# Designing a minibinder against a Roadblock/LAMTOR2 domain

The binder covers a mostly helical face of the Roadblock/LAMTOR2 domain-containing protein from Candidatus Marsarchaeota group 2. Small and hydrophobic side chains run along the middle, charged ones lie toward either end, and a neighbouring loop adds an arginine and a tyrosine.

Target sequence: MSDLLKDIRGSLKSVLDQHLKAVILIDRYGTQLASVSSINLQRETLSKVSAVLYGSAERLGETLSRGSPRCIIIEYNDMVLCIVKTMSGKYVVVGVSDGYTQDIRSKLEGLSVKL

Starting binder, 73 residues: SPIVDSIMSSIASIKDEAFARFLFRETVLNMIFRGDPGLARELALKFRKKIKSKKAEKLYRKMMAKIKKKEAQ

In silico complex, binder last:
């Protein structure tokens, strides 16, 4: 895992495009492990709140007997936030786009399989 | 702990106390849920020291009770 984390920033950068503007890898409590962004973001606050959102969704899944959430999508007027758990379950990938598409989730899930 | 220090830095930077209390509460609940009551305790003690309002004290006491329950398991 640590060798994979050393190379992860390049992998994050490779998924950015005209729509997917930022990708942040965080631990379960919102510590940024790697991040890339083509836009100006308050990444520390976004990371901590995203971890809270994912953890709350986990607790809801426990209540519903449905397990961990696969994906959380929050759609604003001109921005979409997508949060995906990694394969290991140790990390969360947060993506920020200017519009929701199936491609954003697929790109984040592709990163998530490796982590 | 660096994890707790990072979280407290974020909480302390939030001007809206209600939002700061929300971030604190949800983080503690997540730490309890994931089996990290020691981290939750450290965060709660630092939160209490930094945020002194009546609502914050009430929240601290509620969270500490949950932390103690988890630690006893």
């Amino acid at each position: 895992m640590s060798d994979l984390l050393k190379d992860i920033r390049g992998s994050l950068k490779s998924v950015l495009d005209q729509h997917l503007k930022a990708v942040i890898l965080i631990d379960r409590y919102g510590t940024q492990l790697a991040s890339v962004s083509s836009i100006n973001l308050q990444r520390e606050t976004l990371s901590k709140v995203s971890a809270v959102l994912y953890g709350s969704a986990e607790r809801l899944g426990e209540t519903l007997s449905r397990g961990s959430p696969r994906c959380i999508i929050i759609e604003y007027n001109d921005m979409v936030l997508c949060i995906v758990k990694t394969m290991s379950g140790k990390y969360v990938v947060v993506g920020v786009s200017d519009g929701y598409t199936q491609d954003i989730r697929s790109k984040l899930e592709g990163l998530s399989v490796k982590l | 702990s660096p994890i707790v220090d990072s979280i407290m830095s974020s909480i302390a930077s939030i001007k809206d106390e209600a939002f700061a209390r929300f971030l604190f509460r949800e983080t503690v609940l997540n730490m309890i849920f994931r089996g990290d009551p020691g981290l939750a305790r450290e965060l709660a003690l630092k939160f209490r020291k930094k945020i002194k309002s009546k609502k914050a004290e009430k929240l601290y006491r509620k969270m500490m009770a949950k932390i103690k329950k988890k630690e006893a398991q």

All structures and effects on binding here are computed estimates, not experimental measurements. Each step makes a swap in the binder and is compared with the parent, the best design so far.

## 1. Leu39Lys

Leu39Lys, in the binder's third helix, is predicted to be neutral. Leucine only grazes the target's Tyr29, whereas lysine rests against it. The closer contact brings no net gain, and the parent stays.

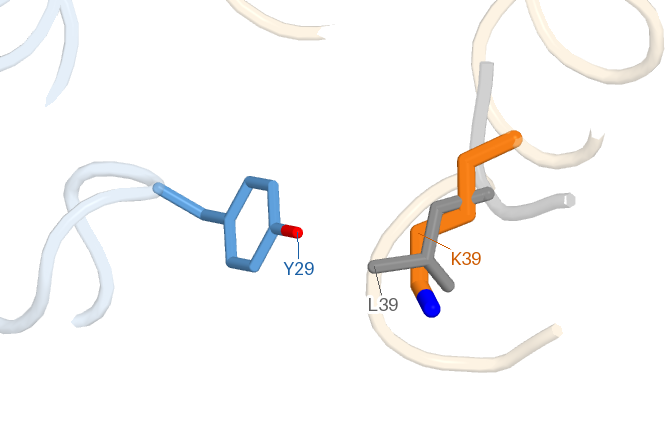
Leu39Lys beside target Tyr29, with the old side chain gray, the new one orange and target residues blue. In every panel, a dashed line is a polar contact in that particular model; the text follows the consensus of the predictions, so the two can differ.

## 2. Leu29Phe

The prediction for Leu29Phe, in the second helix, is also neutral. Both side chains lie against the target's Arg59, and the ring finds no additional partner. Leucine is retained.

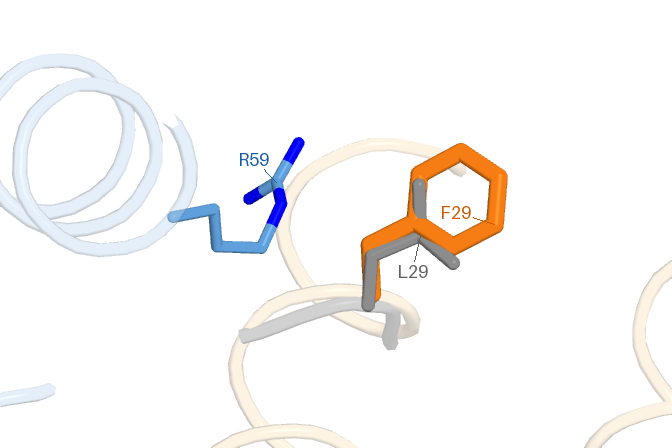
Leu29Phe with target Arg59.

## 3. Ser10Phe

Ser10Phe is predicted to be strongly beneficial. This first-helix serine hardly reaches the target's Lys48, but phenylalanine spreads across Glu44, Thr45, Lys48 and Val49, probably burying their nonpolar portions. Contacts shift elsewhere too, with binder Asn30 gaining hydrogen bonds to the target backbone at Val52 and Ser56. This design becomes the parent.

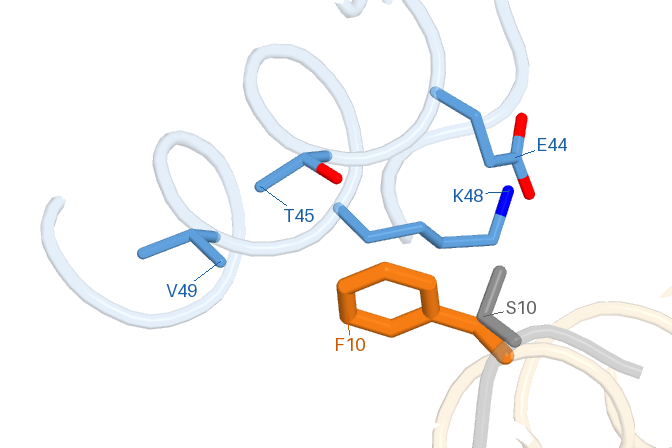
Ser10Phe with target Glu44, Thr45, Lys48 and Val49.

## 4. Phe10Leu

Phe10Leu is predicted to be strongly deleterious. Leucine still meets the target's Thr45 and Lys48 but loses Glu44 and Val49. Hydrophobicity alone seems insufficient without the breadth of the ring, so phenylalanine stays.

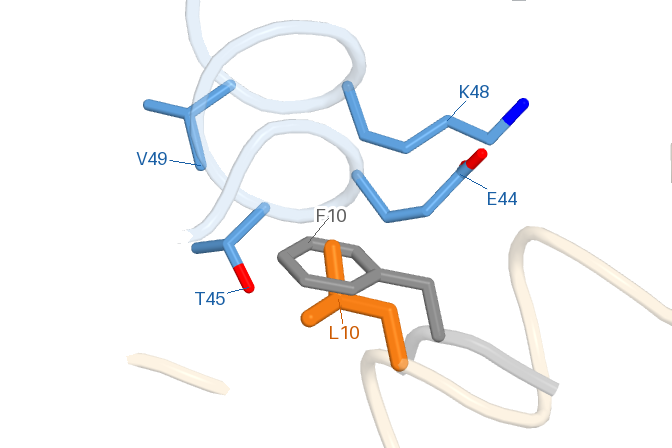
Phe10Leu with target Glu44, Thr45, Lys48 and Val49.

## 5. Asp36Gln

A strongly deleterious effect is predicted for Asp36Gln, in the loop after the second helix. Aspartate hydrogen-bonds to the target's Tyr29, which glutamine merely brushes. Binder Asn30 also loses its bonds to the target backbone, suggesting that the short carboxylate helps seat the wider interface. The swap is dropped.

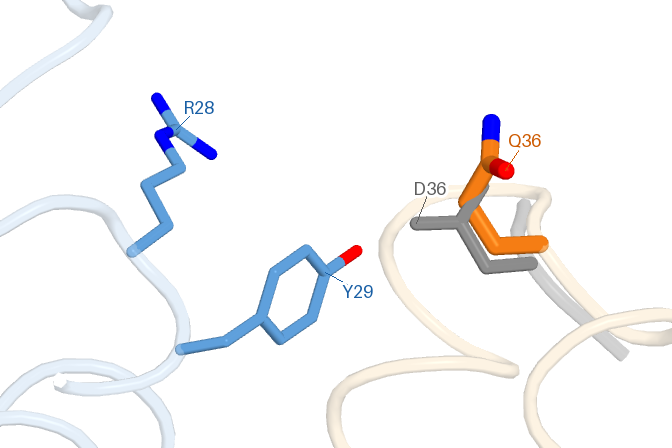
Asp36Gln with target Arg28 and Tyr29.

## 6. Glu26Gln

Glu26Gln, in the second helix, is predicted to be deleterious. Glutamine preserves the contact with the target's Val52 and the hydrogen bond to Ser56, but the salt bridge to Arg59 becomes an ordinary hydrogen bond. Since the shapes are nearly identical, the missing charge is the likely cause. Glutamate remains.

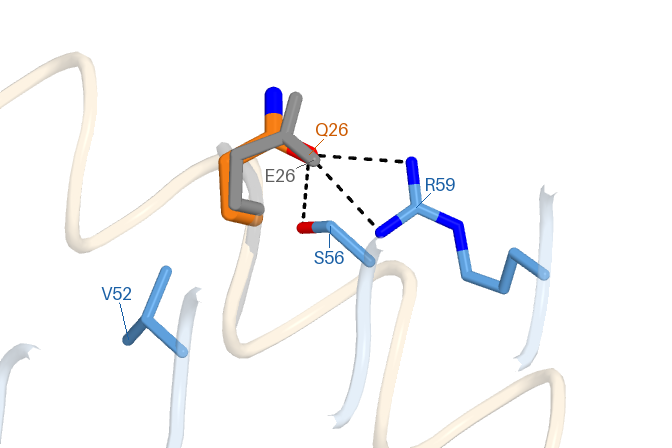
Glu26Gln with target Val52, Ser56 and Arg59.

## 7. Phe33Met

Phe33Met, farther along that helix, is predicted to be deleterious. The ring lies across the target's Glu58, Arg59 and Glu62, while methionine misses Glu62, and binder Asn30 loses its bonds to the target backbone. A flat ring probably covers the carbon stems of these charged residues better than a flexible chain. The parent stands.

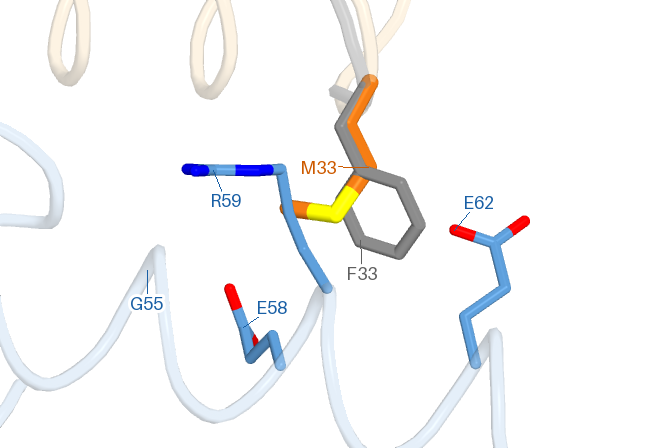
Phe33Met with target Gly55, Glu58, Arg59 and Glu62.

## 8. Leu39Pro

Leu39Pro comes out neutral in the prediction. The faint contact with the target's Tyr29 disappears, as does the salt bridge from binder Arg34 to target Glu58, without evident cost. Together with the lysine result, this suggests that position 39 contributes little. Leucine stays.

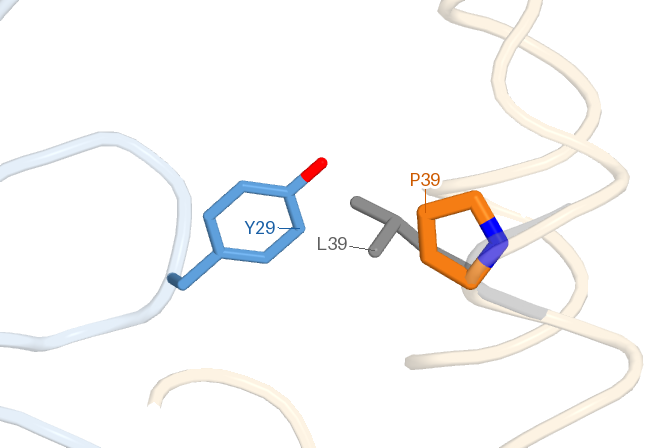
Leu39Pro with target Tyr29.

## 9. Ile7Thr

Ile7Thr, in the first helix, is predicted to make no real difference. Isoleucine leans on the target's Tyr29 in this parent, while the smaller threonine only skims Tyr29 and Lys48. That packing appears dispensable, but with nothing gained the parent is unchanged.

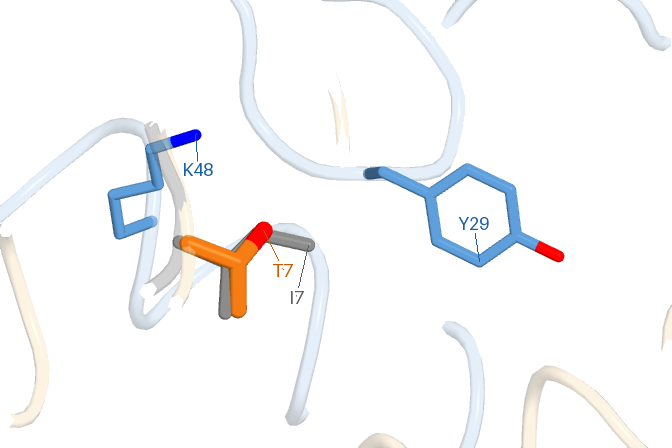
Ile7Thr with target Tyr29 and Lys48.

## 10. Arg34Tyr

Arg34Tyr, at the end of the second helix, is predicted to be beneficial. Arginine forms a salt bridge with the target's Glu58 but also presses against the like-charged Arg28. Tyrosine fits against Arg28, Tyr29 and Glu58, and hydrogen-bonds to Glu58. Relief of repulsion and broader packing may both contribute, and the swap is carried forward.

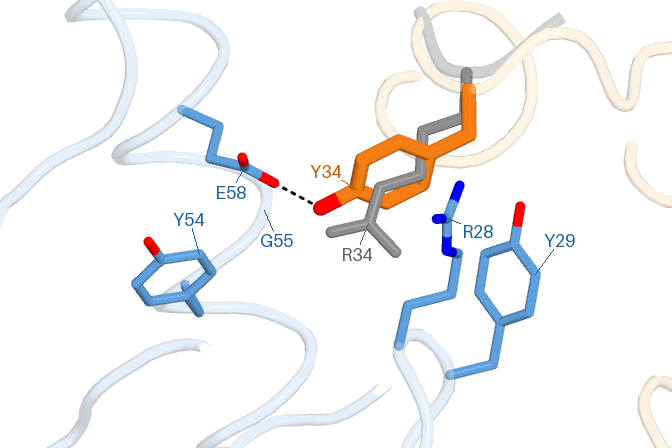
Arg34Tyr with target Arg28, Tyr29, Tyr54, Gly55 and Glu58.

## 11. Ile3Phe

For Ile3Phe, near the start of the first helix, the predicted effect is strongly deleterious. Isoleucine sits against the target's Tyr29, but phenylalanine gives this up for glancing contacts with Asp27 and Thr31. The ring may be too bulky for the same spot. It is not kept.

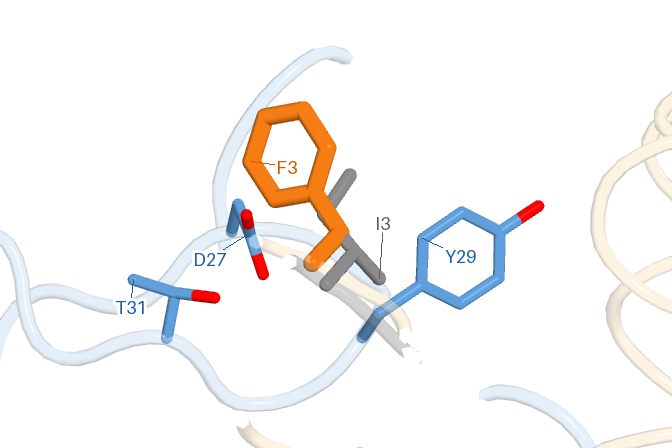
Ile3Phe with target Asp27, Tyr29 and Thr31.

## 12. Asn30Gln

Asn30Gln, in the second helix, is predicted to be strongly deleterious. Asparagine lies over the target's Gly55 and hydrogen-bonds to Arg59 and the backbone of Val52 and Ser56. Glutamine stays by Gly55 but trades those bonds for one to the Arg28 backbone and a contact with Tyr29.

The extra methylene apparently carries the amide past its partners, and a new salt bridge from binder Asp36 to target Arg28 does not compensate. Asparagine is retained.

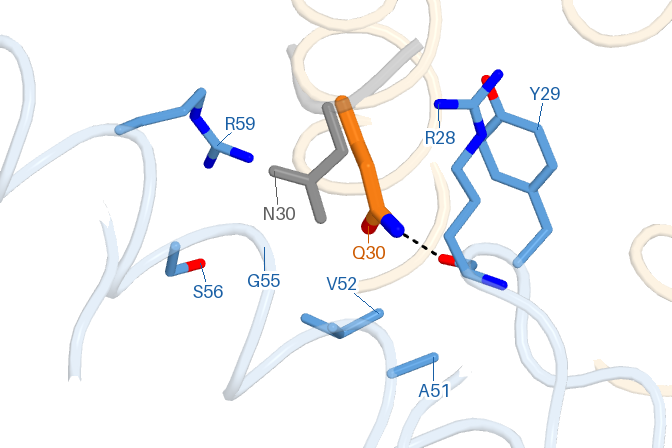
Asn30Gln with target Arg28, Tyr29, Ala51, Val52, Gly55, Ser56 and Arg59.

## 13. Leu29Met

Leu29Met is predicted to be neutral. Like leucine and phenylalanine, methionine rests on the target's Arg59, so the shape of this hydrophobic side chain seems to matter little. The parent keeps leucine.

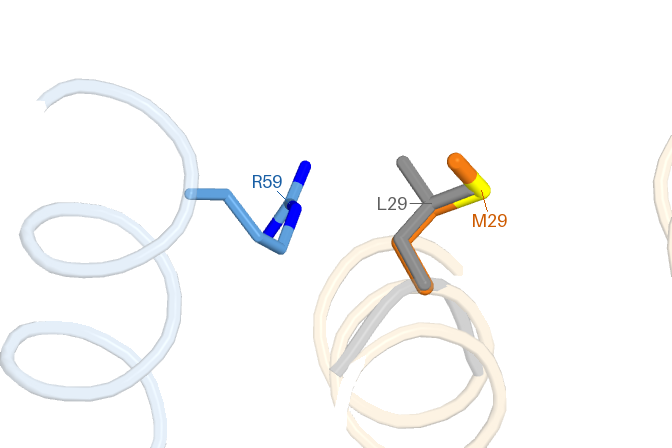
Leu29Met with target Arg59.

## 14. Phe10Ser

Restoring the original residue with Phe10Ser is predicted to be deleterious. The ring's coverage of the target's Thr45, Lys48 and Val49 gives way to light contact with Glu44 and Lys48. Binder Phe19, Phe22 and Leu23 pick up contacts nearby, but these apparently cannot replace it. Phenylalanine stays.

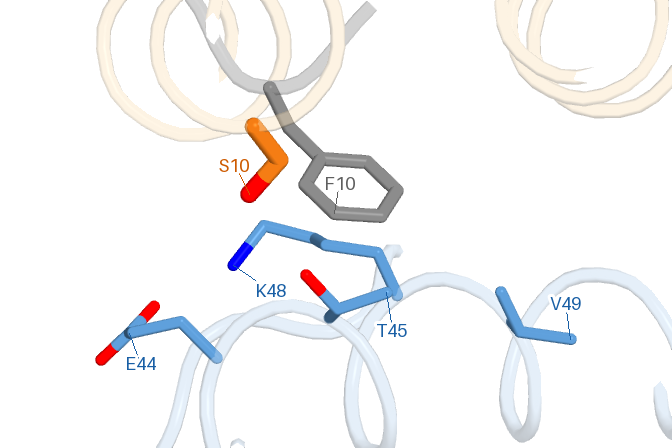
Phe10Ser with target Glu44, Thr45, Lys48 and Val49.

## 15. Ile3Thr

Ile3Thr is predicted to be beneficial. Both residues sit against the target's Tyr29, so the contacts do not explain the gain. Given the phenylalanine result, a compact, branched side chain may simply fit best here. Threonine joins the parent.

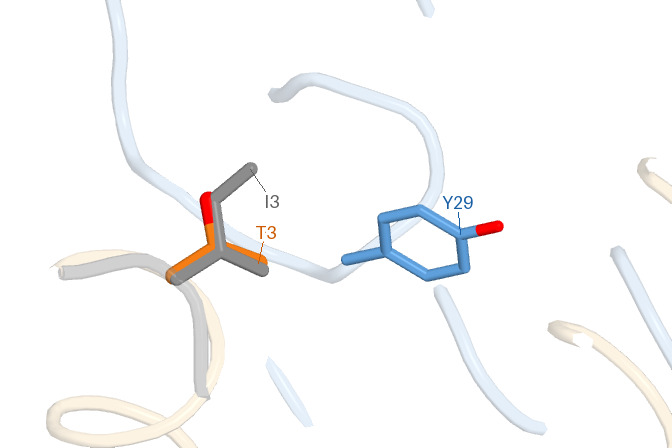
Ile3Thr with target Tyr29.

## 16. Leu23Ile

The predicted effect of Leu23Ile, in the second helix, is neutral. Either isomer covers the target's Val52, and an added contact between binder Phe22 and that valine brings no clear advantage. Leucine remains.

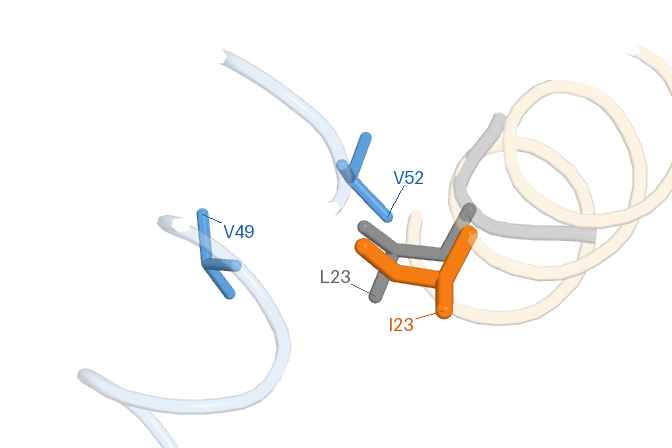
Leu23Ile with target Val49 and Val52.

## The final design

The best design is Ile3Thr+Ser10Phe+Arg34Tyr. It is predicted to be a large improvement on the start, and its interface is modelled with confidence.

Final sequence: SPTVDSIMSFIASIKDEAFARFLFRETVLNMIFYGDPGLARELALKFRKKIKSKKAEKLYRKMMAKIKKKEAQ

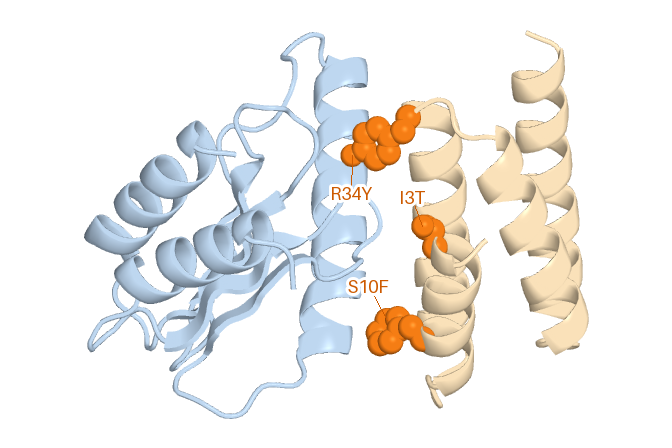
The final complex, with the target pale blue, the binder pale orange and the side chains that differ from the start as orange spheres.

## What this target wants

The predictions favor aromatic rings at three binder positions. Phe10 covers the target patch from Glu44 to Val49, Phe33 spans Glu58, Arg59 and Glu62, and Tyr34 lies between the target's loop and Glu58. Leucine or serine at 10, methionine at 33 and a positive charge at 34, beside target Arg28, all fare worse.

Among polar residues, the predictions favor exact length and charge. Binder Glu26 pairs with target Arg59, Asn30 reaches the backbone around target Gly55, and Asp36 bonds to target Tyr29. Glutamine is best avoided at all three.

At binder position 3, next to target Tyr29, the predictions favor a compact threonine and disfavor a bulky ring. Binder positions 7, 23, 29 and 39 tolerate the swaps tried. Binder Ser6 and Met31 contact target Lys48 and Tyr29 respectively, but their importance is untested.